The target was the signal recognition particle from Rhizobium sp. 60-20.

Target sequence: MVILTVGMLGISTPCLAKDSGNLAMQLGRTLAAEQICDLTFDPDAIANFIKKNVPENDMEFSDLVSGSTVLTQSGAQSMSASSKVAFCTQEERVAHSLGFIK

Starting minibinder sequence: SKEEEIEELLKQAIQIIKQIFLIINLYGKRIRKKLNEEDVDIEAIKRLIRIMKRFLSVLIGNLKEAIKKLKEVLN

Computed backbone of the complex, before any changes:
């Protein structure tokens, strides 16, 4: 859990550090959880996370995040109750780790 | 166990394939919508194709990693 969490934050993970496409997919998944899991995220925390981790010249990042959000929302429509609990438990922990939840 | 690890890797690969299909469908619909407009905006279509390609590159990379792990478990 702790090792996976550190890798998910991207500080030690080359894919997250080198390719903001994977970051956009992860962020979109977590942002989809706001609606799916009835969470409330801090918009300033989200903006600060993007400013810290995404190069300013990546003009496609928001499109990738939007696509990932739609992809995750589509998958959630067919979730069993148990799968939704597992998804929301994990994404709430991720959101807390990223500072999106207070 | 090896059996549980193989099952989880197969589920992961199938899920990635579903994501690839959904991305192609999402961007295919957006491109077809642009093609049906009175003045076809070629630059917007090029941008949609570029974004879709980048999405697919990420997903194909993840699929390759899942397949690599399957090979390692089986051998």
């Amino acid at each position: 859990m702790v090792i996976l969490t550190v890798g998910m934050l991207g500080i030690s993970t080359p894919c997250l550090a080198k390719d903001s496409g994977n970051l956009a997919m992860q962020l979109g998944r977590t942002l989809a959880a706001e609606q799916i899991c009835d969470l409330t995220f801090d918009p300033d925390a989200i903006a600060n996370f993007i400013k810290k981790n995404v190069p300013e010249n990546d003009m496609e990042f928001s499109d990738l995040v939007s696509g990932s959000t739609v992809l995750t929302q589509s998958g959630a429509q067919s979730m069993s109750a148990s799968s939704k609990v597992a998804f929301c438990t994990q994404e709430e922990r991720v959101a807390h780790s990223l500072g999106f939840i207070k | 166990s090896k059996e549980e690890e193989i099952e989880e890797l197969l589920k992961q690969a199938i899920q990635i394939i579903k994501q690839i299909f959904l991305i192609i469908n999402l961007y295919g619909k957006r491109i077809r919508k642009k093609l049906n407009e009175e003045d076809v905006d070629i630059e917007a279509i090029k941008r949609l194709i570029r974004i879709m390609k980048r999405f697919l590159s990420v997903l194909i990379g993840n699929l390759k990693e899942a397949i690599k792990k399957l090979k390692e478990v089986l051998n």

All structures here were modeled, so every effect on binding is a prediction rather than a measurement.

## Candidate 1: Y27F

Y27F was predicted to bind better and became the baseline. On binder helix 1, tyrosine had only grazed target D63 and G67, whereas phenylalanine packed against D63. The pose also shifted, letting binder Q15 and Q19 hydrogen-bond to target S74 and L71, respectively, at the cost of some packing elsewhere. The benefit may have come from this repositioning.

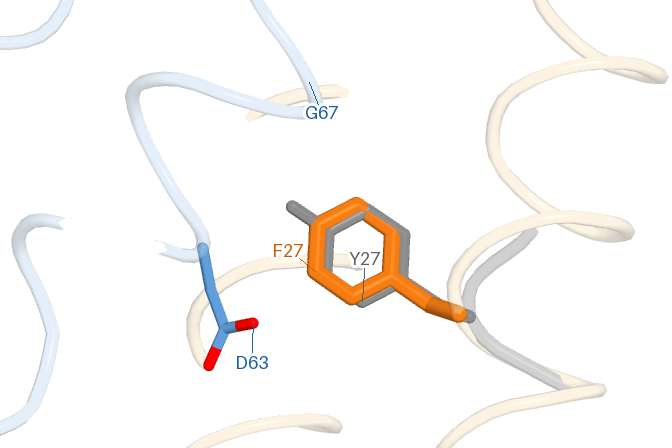
Y27F near target D63 and G67, with the old side chain gray, the new one orange and target residues blue. Here and below, any dashes link polar atoms that lie close in one sampled model; a bond that most other predictions lack is treated as absent in the text.

## Candidate 2: L22F

With L22F, predicted binding was far worse. The helix 1 leucine had rested against target V70, and the mutant had no reliable bound pose. A rigid ring may have been too bulky there.

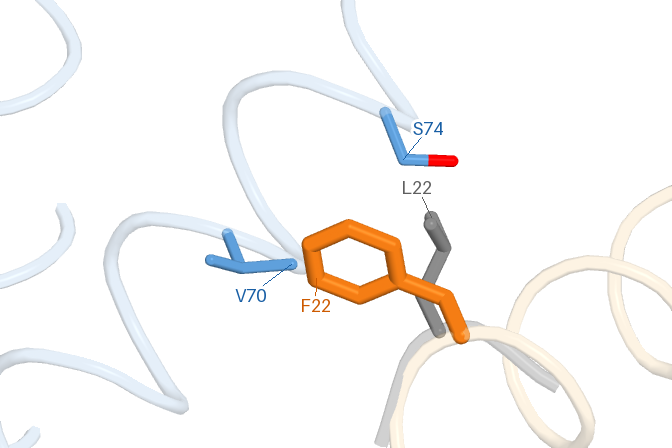
L22F overlaid on the baseline pose, beside target V70 and S74.

## Candidate 3: L26W

L26W was also predicted to bind far worse. One turn further along helix 1, leucine had contacted target S66. The mutant could not be placed with confidence, perhaps because the large indole did not fit against the target helix.

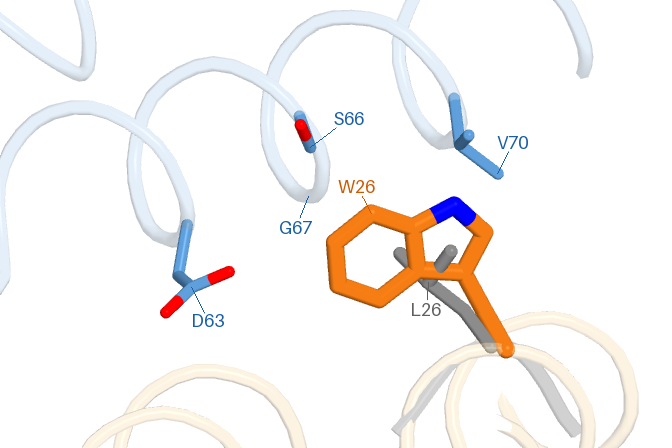
L26W overlaid near target D63, S66, G67 and V70.

## Candidate 4: Q15L

Q15L left predicted binding about unchanged and was not kept. On helix 1, glutamine's hydrogen bonds to the side chain and backbone of target S74 gave way to leucine packing against G75, apparently an even trade.

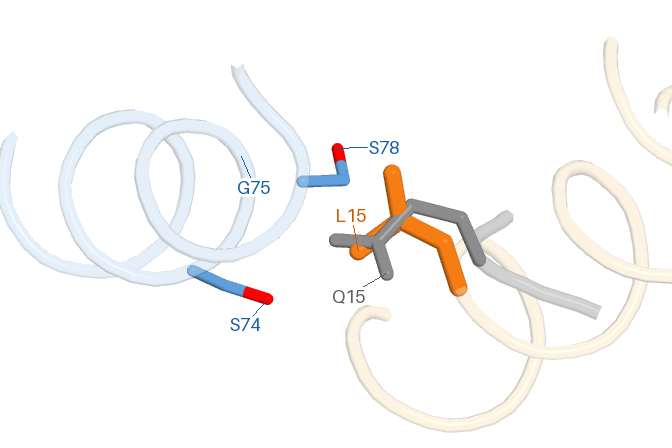
Q15L beside target S74, G75 and S78.

## Candidate 5: R47D/R50L/L59W

R47D/R50L/L59W, all on helix 2, was predicted to bind far worse, with no convincing pose. Binder R47 had touched target M59, R50 had formed a salt bridge with E60, and L59 had packed against L71. Removing positive charges and adding a negative one near E60 probably hurt, though the bulky tryptophan could also have contributed.

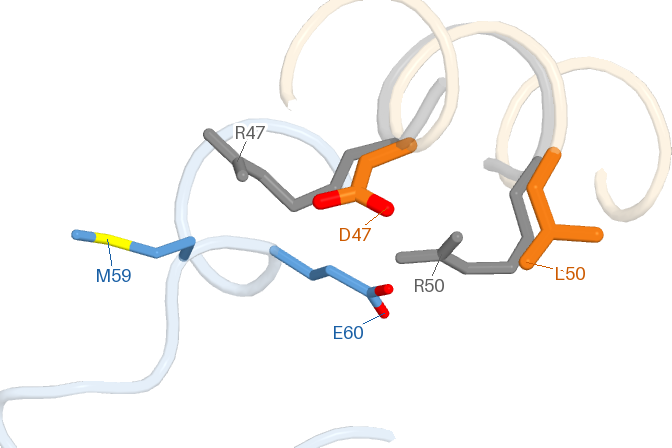
R47D and R50L overlaid near target M59 and E60.

## Candidate 6: R47W/I51A/F55S

For R47W/I51A/F55S, the prediction was far worse binding and no dependable complex. Binder F55 had nestled among target M25, L64, G67, S68 and L71, with I51 against E60 and L64. Shrinking both likely hollowed out the hydrophobic interface, although replacing R47 beside target M59 may have mattered too.

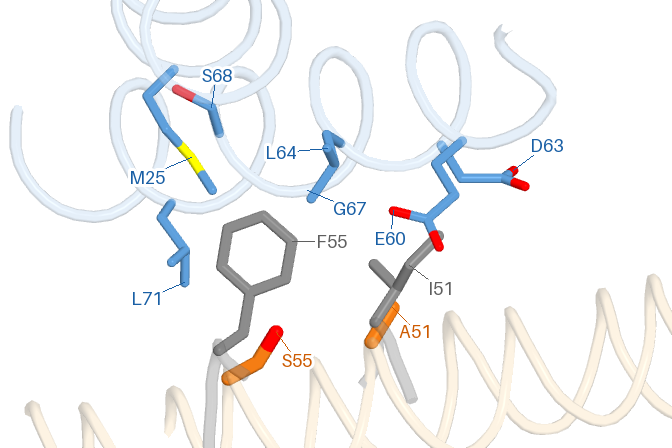
F55S and I51A overlaid near target M25, E60, L64 and L71.

## Candidate 7: K18L/Q19I/R30D

K18L/Q19I/R30D was predicted to bind far worse and gave no clear pose. On helix 1, K18 had lacked a steady partner, but Q19 had hydrogen-bonded to the target L71 backbone, and R30 to target S66 while pairing with D63. Isoleucine's side chain cannot donate a hydrogen bond, and aspartate would likely repel D63, so either could have been responsible.

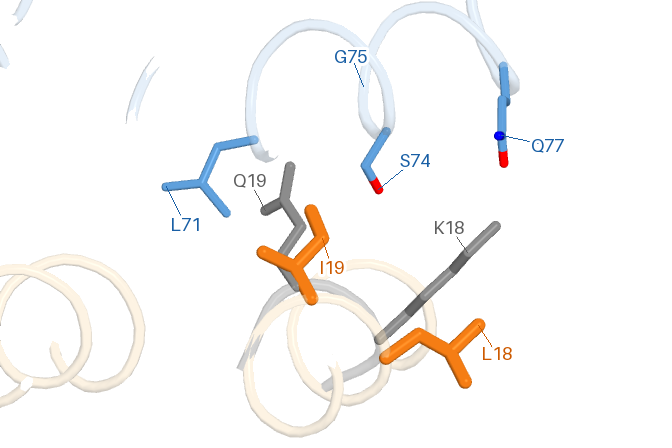
Q19I and K18L overlaid near target L71, S74, G75 and Q77.

## Candidate 8: I51N/R54S

I51N/R54S made predicted binding far worse. Binder N51 still touched target E60 and L64, but S54 lost the arginine's packing against M25. That loss, or the cost of putting a polar amide against leucine, could explain the drop.

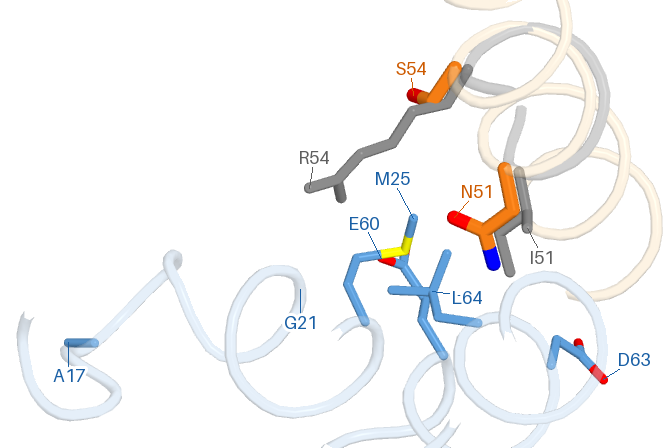
I51N and R54S with target M25, E60 and L64.

## Candidate 9: R54K/L59N

The pair R54K/L59N was predicted to bind far worse, and its placement was uncertain. Binder R54 and L59 had leaned on target M25 and L71, respectively. Lysine preserved the charge, so poorer packing against these nonpolar residues seemed the likelier cause.

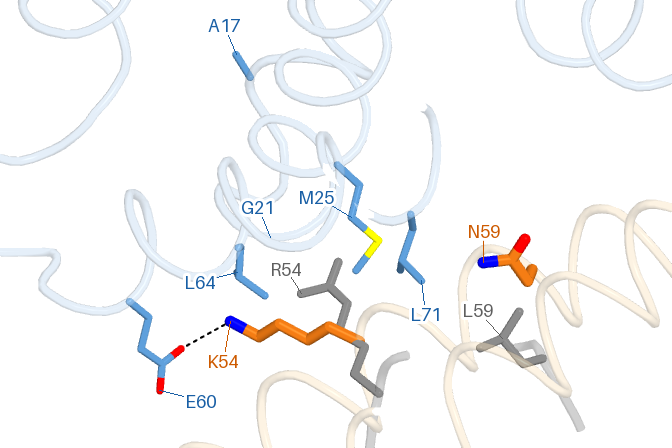
R54K and L59N with target M25, L64 and L71.

## Candidate 10: I23L/L26M/L48I

With I23L/L26M/L48I, the design was predicted to bind far worse and lacked a credible pose. Binder I23, L26 and L48 had met target L71, S66 and D63, respectively. Every replacement was hydrophobic, suggesting that side-chain shape mattered at one or more of these positions.

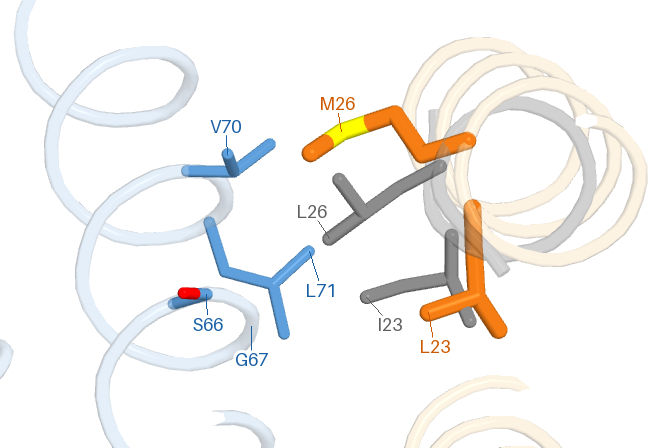
L26M and I23L overlaid near target S66, G67, V70 and L71.

## Candidate 11: L26A/R50K

L26A/R50K gave far worse predicted binding, without a well-defined complex. Alanine probably fell short of target S66, which leucine had reached, while lysine may not have reproduced arginine's salt bridge to target E60.

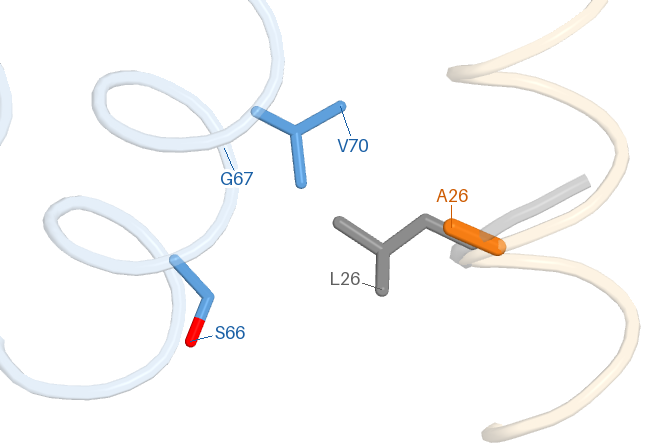
L26A overlaid near target S66, G67 and V70.

## Candidate 12: L26F

L26F was predicted to bind better and was carried forward. The ring kept the contact with target S66 and also reached V70. Binder F27 gained packing against target G67, and I51 against D63, while R30 lost its hydrogen bond to S66. Phenylalanine plausibly covered more surface than leucine without tryptophan's excess bulk.

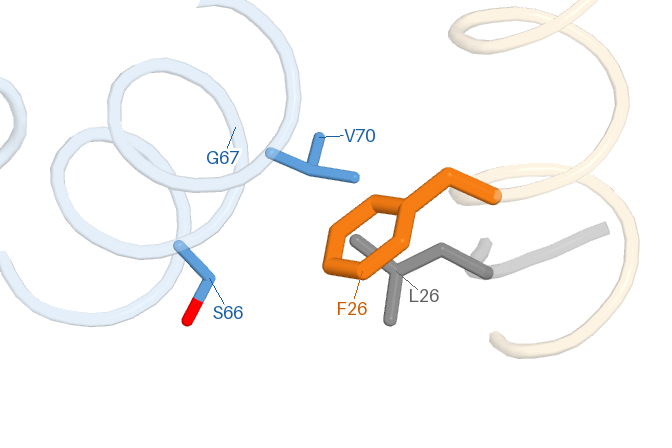
L26F beside target S66, G67 and V70.

## Candidate 13: R30N/R50H

R30N/R50H was predicted to bind far worse than the new baseline, with no trustworthy pose. Binder R30 no longer had a steady contact, whereas R50 still paired with target E60. That pointed tentatively to R50H, since histidine is shorter and mostly uncharged.

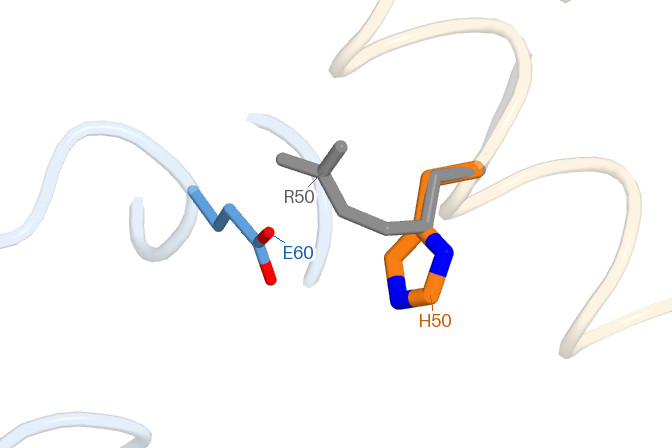
R50H overlaid near target E60.

## Candidate 14: Q15L

Q15L, now on the F26 baseline, was predicted to bind far worse. The hydrogen bonds to target S74 disappeared again, but this time leucine touched S78, and binder L48 lost contact with target D63. These differences did not clearly explain why a previously neutral mutation cost so much.

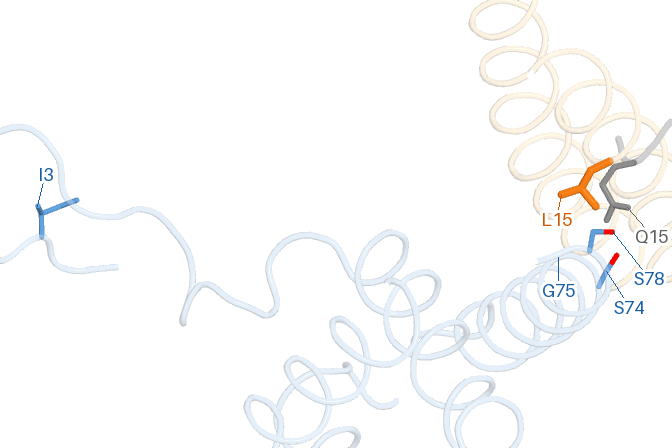
Q15L with target I3, S74, G75 and S78.

## Candidate 15: R30K/V58T

With R30K/V58T, the design was predicted to bind better, and both mutations entered the baseline. Binder K30 formed a salt bridge with target D63 that arginine had ceased to make, and R54 picked up packing against target M25. Position 58 on helix 2 had no lasting contact before or after, so lysine was the likelier contributor, though it was not tested alone.

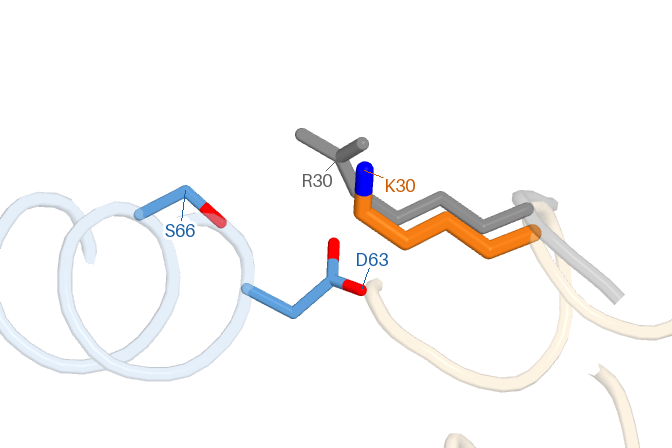
R30K beside target D63 and S66.

## Candidate 16: F26V

After F26V, predicted binding was far worse and the pose unresolved. The ring had spanned target S66 and V70. Valine was probably too short to do so, and its branching also makes it a poorer helix former.

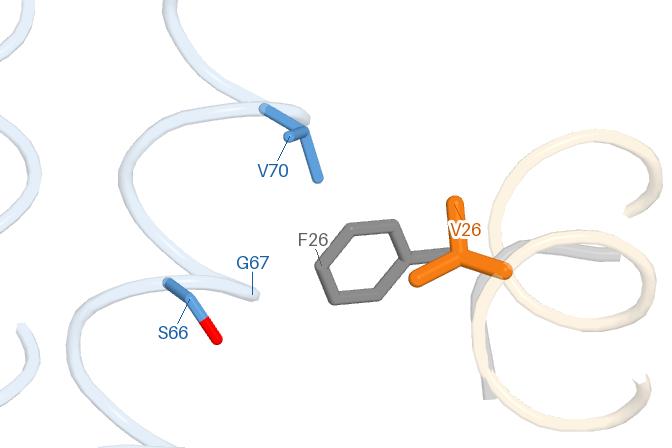
F26V overlaid near target S66, G67 and V70.

## Candidate 17: F27R/R47M

F27R/R47M was predicted to bind far worse, leaving no reliable arrangement to inspect. Binder F27 had lain against target D63 and G67, and R47 against M59 and E60. Any attraction between the new arginine and D63 apparently failed to offset losing the ring, the charge near E60, or both.

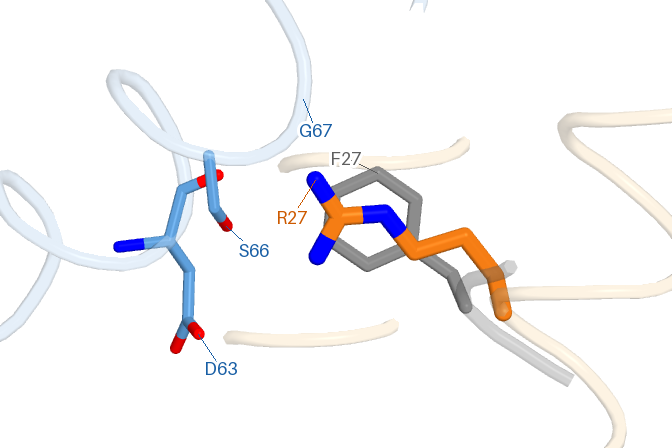
F27R overlaid near target D63, S66 and G67.

## Candidate 18: F55H

F55H was predicted to bind worse. Histidine retained the contacts with target M25, L64, G67, S68 and L71 and added a hydrogen bond to the L64 backbone. Binder I23 and R54 also gained contacts, with target G67 and N22. Burying a more polar ring in this largely hydrophobic patch presumably cost more than those additions returned.

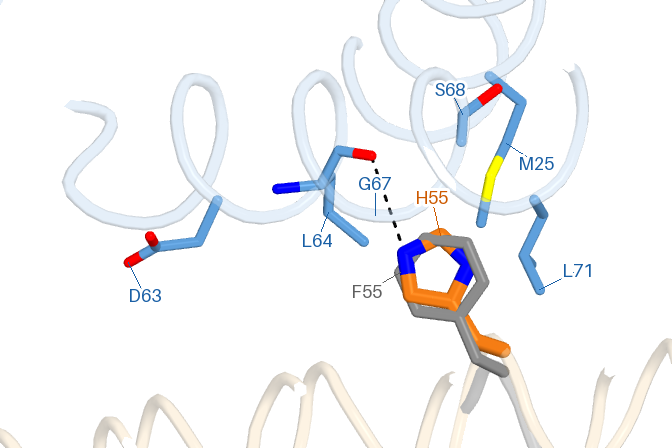
F55H among target M25, L64, G67, S68 and L71.

## Candidate 19: Q15L/F26L/R54F

Q15L/F26L/R54F was predicted to bind better and was kept. Where binder R54 had touched only target M25, F54 also reached T13, L16 and L64, a mostly nonpolar surface suited to a ring. Binder L15 exchanged the S74 hydrogen bonds for packing against target G75, while Q19 gained a hydrogen bond to S74. Binder L26 held on to target S66 and V70, although L22 lost contact with L71 and F27 with G67. R54F offered the most plausible explanation, but no candidate isolated it.

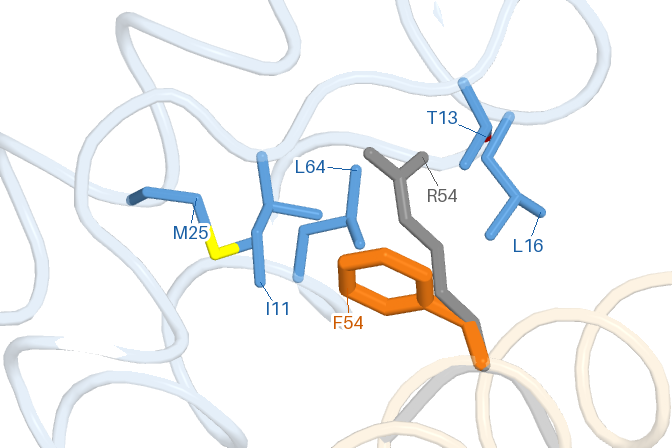
R54F with target I11, T13, L16, M25 and L64, the old binder overlaid on the new pose.

## The final design and what the predictions favored

Candidate 19 was the best overall and was predicted to bind far better than the start, with a confidently modeled interface. It carried Q15L/Y27F/R30K/R54F/V58T, with position 26 back at leucine.

Final sequence: SKEEEIEELLKQAILIIKQIFLIINLFGKKIRKKLNEEDVDIEAIKRLIRIMKFFLSTLIGNLKEAIKKLKEVLN

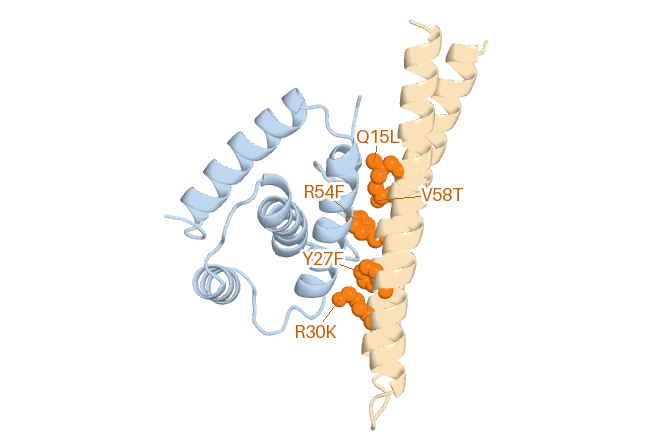
The final complex, with the target pale blue, the binder pale orange and side chains that differ from the start as orange spheres.

The predictions favored a hydrophobic center on binder helix 2: phenylalanines at 54 and 55 over target M25 and L64, flanked by I51 and L59. On helix 1, they favored L22 and I23 against target V70 and L71, phenylalanine at 27, and leucine or phenylalanine at 26.

Around that center, the preferred designs paired binder K30 with target D63, kept R47 and R50 near target E60, and used Q19 to hydrogen-bond to target L71 and S74. Whether binder position 15 tolerated leucine depended on the rest of the sequence.

The single mutations argued against phenylalanine at 22, tryptophan or valine at 26, and histidine at 55. Less directly, the combinations argued against small or polar replacements in the hydrophobic center and against removing the positive charges facing target E60 and D63.